Changing a nanobody against a VRR-NUC domain-containing protein

The target is a VRR-NUC domain-containing protein from Oxalobacteraceae.

Target sequence: MKRHDCMPPPKEHEIQATFIYWVRLAEKTDWRLRLLFAVPNAGKRTRAEAAWMLAEGLRAGVPDIMLPFPSGPFVGLAIEFKRPGETTSEKQDDYITLLVDAGWLVVICTDSEAAVRTVQDYLRQEK

Starting nanobody, numbered sequentially along the chain: QVQLQESGGGLVQAGGSLRLSCAASGSISSIKLMGWYRQAPGKEREFVAGITSGGRTYYADSVKGRFTISRDNDTVYLQMNSLKPEDTAVYYCAASSQYYSWGAEYMDYWGQGTQVTVSS

Predicted complex (target, then binder):
């Protein structure tokens, strides 16, 4: 099936969209996934639109995906998508540190399959 | 891709001090967490102290106030004061580039370990 891909690596938004497609299917049988949401970090914006979103509370550095459901020792799971070779920014690192202090598991994923496994492993933990 | 090399272990009397060092090399720009773990014979590896790339420090309750973690570029140090026989263990340096959690299972890279022995 898709064992070998000679195409260029997908962009972050394509990786995230593929992951979300899986979430929407899986949430039909696992209600906990209905709590999972994306933070609108991507896309083109005019200066006015960006300013308005900030005024309404958008915060730089927040991970792309949040799952506010406790599992194991964690109060929630956050996922940041990055293309292979990309690193987190200083603002991302600062915010992620706050999440860790608050008891969140935060994971960097470079493809949708890794994100799926991350969610599955996370939810498999016992309290 | 990331190699970690510990140094500074040894034998010390109770109440004494040791300073461990961990030098990181390789693809170090991706490292988000670095820390120290320890494993005594017959026990599971446990978290001791950690530091983020932004400089925030974390400590296990059992060492808080006695141990200090610090970082200078690519090298992380663990200053261990007021050592107790219970601190006897192999100390491991570890780092993570993917997971932001101090659980040992989330560390991507491990050093070989350095023995710390505290005699009573």
């Amino acid at each position: 099936m898709k064992r070998h891909d000679c195409m260029p690596p997908p962009k972050e938004h394509e990786i995230q969209a593929t992951f979300i497609y899986w979430v929407r299917l899986a949430e039909k049988t696992d209600w906990r996934l209905r709590l999972l949401f994306a933070v609108p970090n991507a896309g083109k914006r005019t200066r006015a639109e960006a300013a308005w979103m900030l005024a309404e509370g958008l915060r730089a550095g927040v991970p792309d995906i949040m799952l506010p459901f406790p599992s194991g020792p964690f109060v929630g799971l956050a996922i940041e998508f990055k293309r292979p070779g990309e690193t987190t920014s200083e603002k991302q690192d600062d915010y992620i540190t706050l999440l860790v202090d608050a008891g969140w598991l935060v994971v960097i994923c470079t493809d949708s399959e890794a994100a799926v496994r991350t969610v599955q492993d996370y939810l498999r933990q016992e309290k | 891709q990331v190699q970690l090399q510990e140094s500074g272990g040894g034998l010390v009397q109770a109440g004494g001090s040791l300073r461990l060092s961990c030098a990181a090399s390789g693809s170090i720009s991706s490292i988000k967490l670095m820390g120290w773990y320890r494993q005594a014979p017959g026990k599971e590896r446990e978290f001791v102290a950690g530091i983020t790339s932004g400089g925030r420090t974390y400590y296990a309750d059992s060492v808080k106030g006695r141990f200090t973690i610090s970082r200078d570029n690519d090298t992380v140090y663990l200053q261990m004061n007021s050592l107790k026989p219970e601190d006897t263990a192999v100390y491991y340096c570890a780092a993570s580039s993917q997971y932001y959690s101090w659980g040992a299972e989330y560390m991507d890279y491990w050093g070989q370990g350095t023995q710390v022995t505290v005699s009573s």

All structures and binding effects described here are predicted by computation, not measured.

Trial 1 makes three changes in the binder's CDR3, Y99V/Y100W/S101A, and the result is predicted to bind much more tightly. Binder Trp100 gives up the tyrosine's hydrogen bond to target Asp93 but packs against that residue and target Val100. It keeps the contacts with target Ile96, Val106 and Ile108, including a backbone hydrogen bond to Val106. Binder Val99 and Ala101 still meet target Val107 and Phe74 respectively, and binder Lys32 gains a hydrogen bond to target Thr87. The larger ring plausibly covers this mostly nonpolar patch better, though this trial cannot divide the credit. All three changes pass into the current lead.

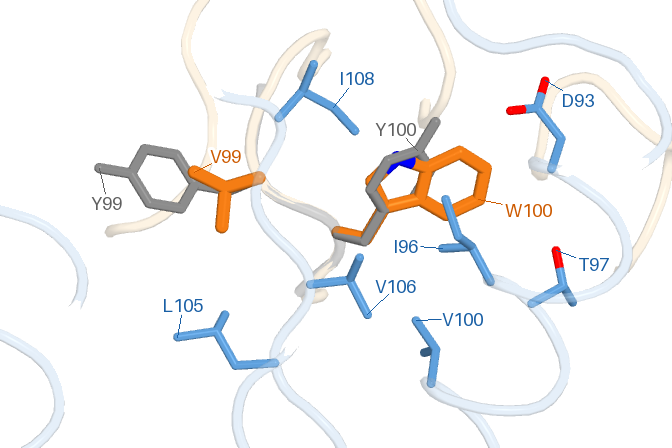
Y100W and Y99V near target Asp93, Ile96, Val100, Val106 and Ile108, with old side chains gray, new ones orange and target residues blue. These views use one predicted model apiece and draw its polar contacts as dashes; only those that persist from model to model count as bonds in the text.

Trial 2 tries W100L, and the predicted effect is negative. Leucine keeps the backbone bond and packing with target Val106 but loses Asp93, Ile96, Val100 and Ile108. Elsewhere, binder Thr52 picks up target Thr97, while binder Lys32 loses its bond to target Thr87. Being hydrophobic seems insufficient here without the size to span the patch. Trp100 stays.

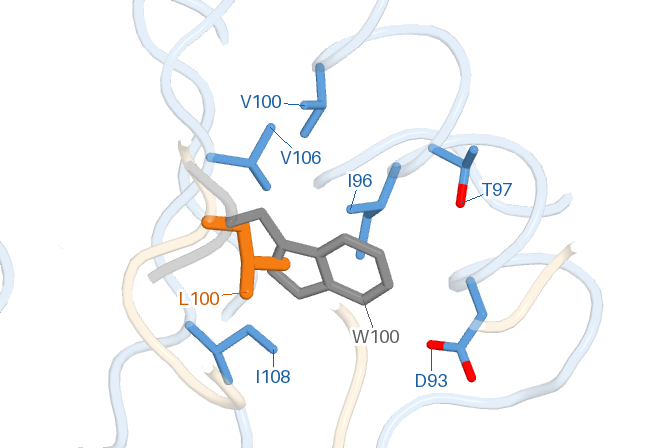
W100L beside target Asp93, Ile96, Val100, Val106 and Ile108.

In trial 3, R56L in CDR2 is predicted to be very harmful. Binder Arg56 lies against target Thr97 and forms a salt bridge with target Asp101. The leucine variant cannot be placed reliably on the target, so its contacts are unknown, but losing the positive partner for that carboxylate is a likely cost.

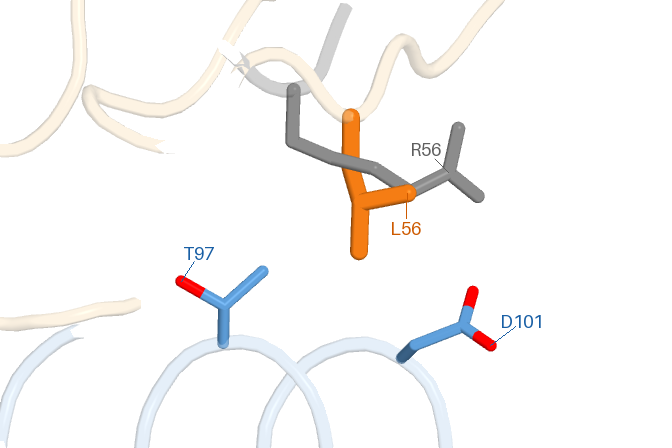
R56L with target Thr97 and Asp101.

Trial 4, Y58F, is far inferior by the score. Binder Tyr58 both touches target Asp101 and hydrogen-bonds to it, and with phenylalanine no dependable complex emerges. Since only the hydroxyl is removed, the hydrogen bond appears to be what matters.

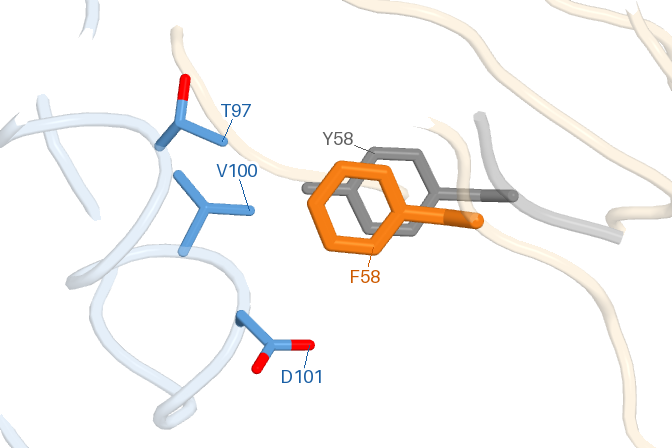
Y58F near target Thr97, Val100 and Asp101.

Trial 5 introduces Y106S, which is predicted to bind much more weakly. In the current lead, binder Tyr106 rests on target Phe74; with serine, the binding mode is uncertain. A small polar side chain probably cannot replace the contact between two aromatic rings.

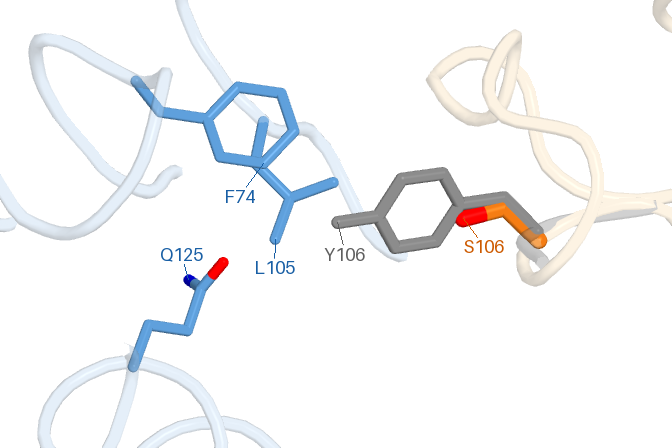
Y106S, laid onto the earlier design's pose, with target Phe74, Leu105 and Gln125.

Trial 6 shortens a CDR3 side chain with Q98N, and the predicted effect is positive. Both residues make a backbone hydrogen bond with target Ile108, and asparagine also packs against it. The same amide on a shorter stem may fit more easily beside this target strand. Asn98 joins the current lead.

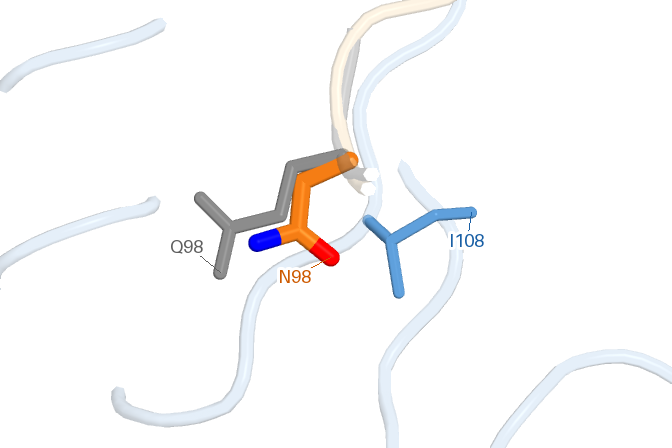
Q98N next to target Ile108.

Trial 7 turns to CDR1 with K32T, a change predicted to be very harmful. Binder Lys32 hydrogen-bonds to target Thr87 and Thr88, including the latter's backbone, and lies against target Asp93 in a salt bridge. Threonine holds no lasting contact with the target. It presumably lacks both the reach and the charge to join this polar cluster.

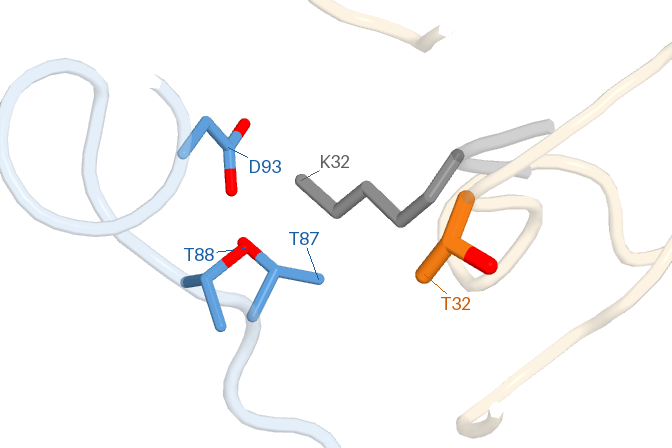
K32T with target Thr87, Thr88 and Asp93.

With W100F, trial 8 is predicted to bind more weakly. Phenylalanine keeps the backbone bond and packs against target Ile96, Val106 and Ile108, but misses the tryptophan's contacts with target Asp93 and Val100. A single ring seems to cover less of the target helix than the fused rings do, and Trp100 is retained.

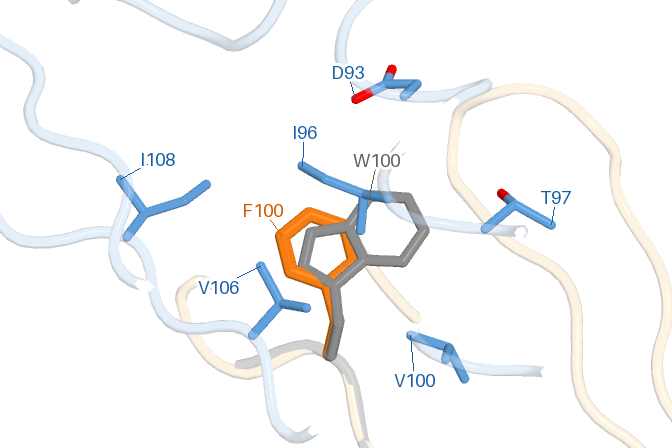
W100F among target Asp93, Ile96, Val100, Val106 and Ile108.

Trial 9 combines S53M/R56I/N98G, and the predicted effect is strongly negative. Beforehand, binder Ser53 only grazes target Asp93, binder Arg56 pairs with target Asp101, and binder Asn98 holds target Ile108. The variant has no trustworthy placement. Losing the arginine would fit trial 3, but a bulkier methionine or a more flexible glycine could also contribute.

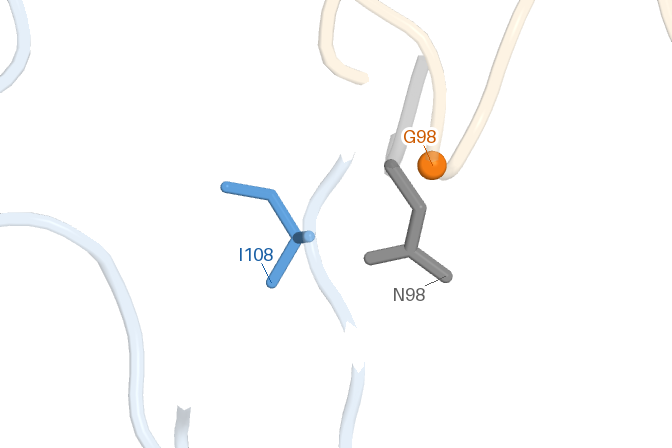
N98G beside target Ile108.

Trial 10 makes the change D108S and is superior by the score. Neither aspartate nor serine at binder position 108 keeps a steady hold on the target, so the contacts do not explain the gain. Removing a negative charge might suit a site that carries acidic residues, or might alter how CDR3 sits. Ser108 is carried into the current lead.

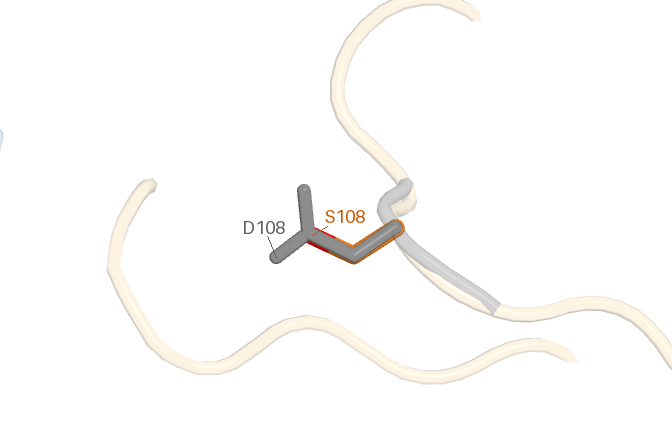
D108S, with no target residue close enough to be drawn.

Trial 11 restores a starting residue with W100Y and is predicted to bind much more weakly. Tyrosine hydrogen-bonds to target Thr88 and Asp93 but no longer packs against target Asp93 or Val100. Binder Lys32 also loses its bond to the backbone of target Thr88 and its packing with Asp93, so the hydroxyl may compete for the lysine's partners. New hydrogen bonds need not repay lost packing. This reversal isolates one change from trial 1 and supports tryptophan's value, at least in the current lead.

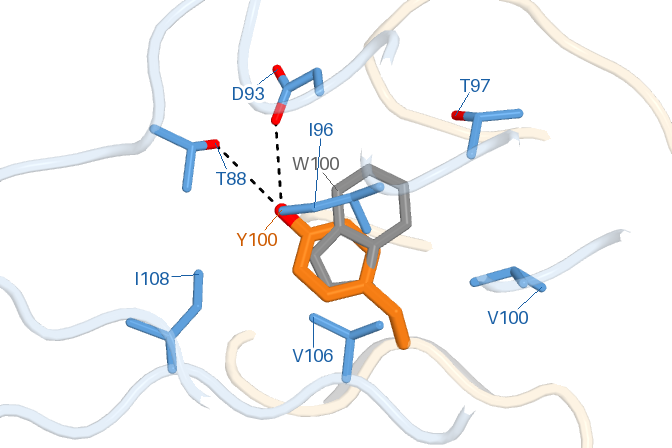
W100Y near target Thr88, Asp93, Ile96, Val100, Val106 and Ile108.

Trial 12, R56N/V99F/Y106I, is far inferior by the score. It replaces the binder's salt-bridge partner for target Asp101, its small contact with target Val107 and its ring against target Phe74. No convincing complex is predicted, and the loss cannot be assigned to any one change.

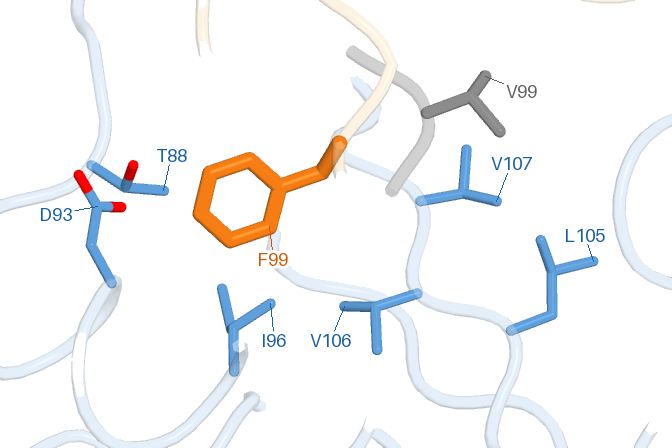
V99F, laid onto the earlier design's pose, with target Thr88, Asp93, Ile96 and Leu105 to Val107.

In trial 13, the predicted effect of V99L is strongly negative. Binder Val99 packs against target Val107, whereas the leucine variant finds no reliable position. Valine favors an extended backbone, which may help its neighbors bond to the target strand. Size alone is a doubtful explanation, because the larger starting tyrosine, also comfortable in strands, reaches the same target residue.

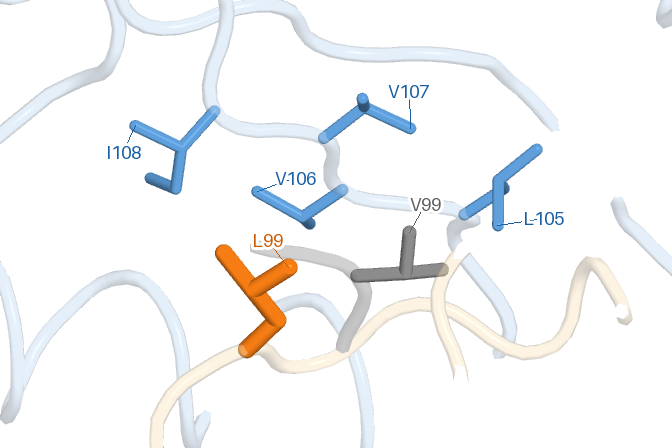
V99L alongside target Leu105, Val106, Val107 and Ile108.

Trial 14 tests R56Y, which is predicted to be harmful. Tyrosine preserves the packing against target Thr97 but cannot form the salt bridge with target Asp101. The penalty is smaller than with leucine, perhaps because the ring still does part of the arginine's job. Arg56 remains.

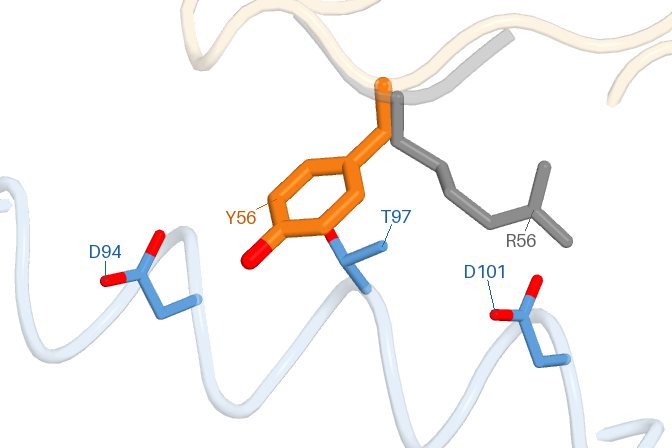
R56Y with target Asp94, Thr97 and Asp101.

Trial 15 brings together Y58G/W100G/Y106F, and the variant is predicted to bind much more weakly. The glycines remove the binder side chains that bond to target Asp101 and cover the patch around target Ile96, and the complex can no longer be modelled with confidence. Earlier trials make both losses plausible causes; whether phenylalanine alone would serve against target Phe74 remains open.

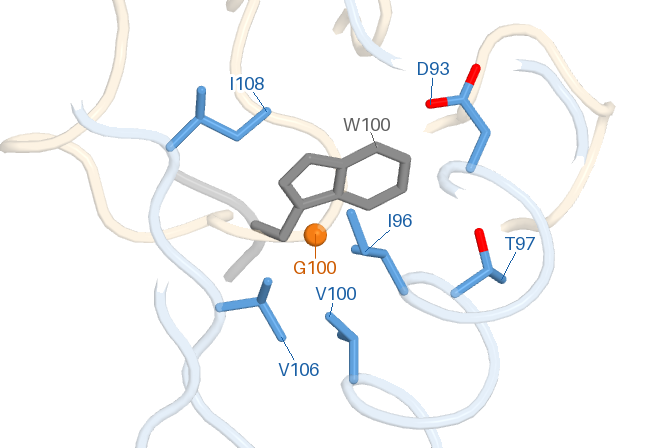
W100G near target Asp93, Ile96, Val100, Val106 and Ile108.

Trial 16 returns to glutamine with N98Q and is far inferior by the score. Here both residues make the backbone bond to target Ile108 and pack against it, so the contacts leave the difference unexplained. The preference for asparagine agrees with trial 6, but the packing gained there is unlikely to be the whole reason.

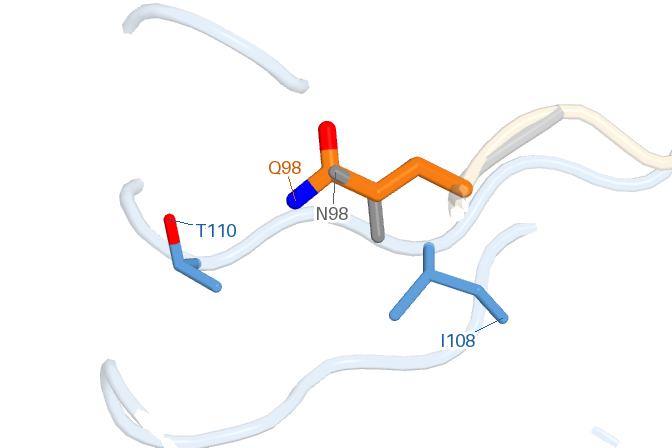
N98Q beside target Ile108 and Thr110.

Trial 17 introduces S97Y, predicted to be harmless but of no clear benefit. Binder Ser97 only brushes target Ile108, and tyrosine makes no persistent contact. Binder Asn98 gains a hydrogen bond to the backbone of target Ile108 while binder Lys32 loses one to target Thr88, shifts that may offset each other. The current lead keeps Ser97.

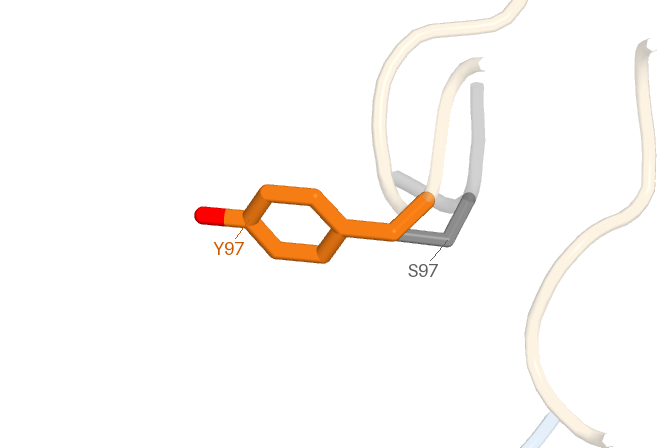
S97Y, with no target residue near enough to be shown.

The best design overall is the one from trial 10. It carries Q98N/Y99V/Y100W/S101A/D108S, has a confidently modelled interface, and is predicted to bind much more tightly than the starting nanobody.

Final sequence: QVQLQESGGGLVQAGGSLRLSCAASGSISSIKLMGWYRQAPGKEREFVAGITSGGRTYYADSVKGRFTISRDNDTVYLQMNSLKPEDTAVYYCAASSNVWAWGAEYMSYWGQGTQVTVSS

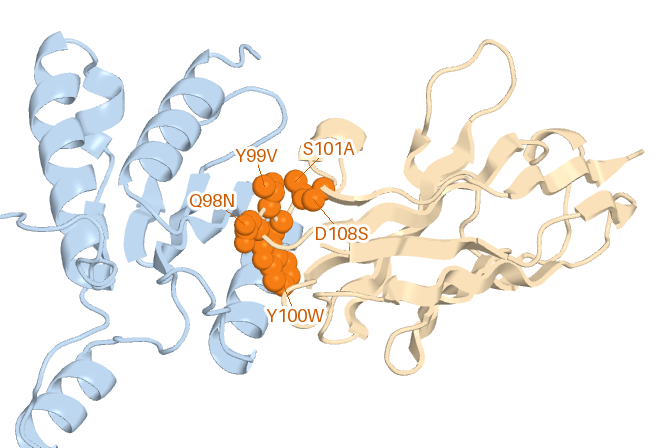
The whole final complex, with the target pale blue, the binder pale orange and side chains that differ from the start as orange spheres.

Against this target, the predictions favor a CDR3 whose backbone pairs with target Ile108 and Val106 through binder positions 98 and 100. They prefer asparagine to glutamine at 98, valine to leucine at 99, and tryptophan at 100, where its broad ring spans from that strand to target Asp93, Ile96 and Val100. Binder Ala101 and Tyr106 cover target Phe74, although alanine's own contribution is untested. Around this core, the predictions favor specific polar partners: binder Lys32 for target Thr88 and Asp93, and binder Arg56 and the Tyr58 hydroxyl for target Asp101.

The changes they disfavor remove those positive charges or that hydroxyl, shrink the side chain at binder position 100, or replace the ring at 106 with serine. Outside the steady contacts, binder position 97 tolerates tyrosine without gain, and binder position 108 is predicted to do better with neutral serine than with aspartate.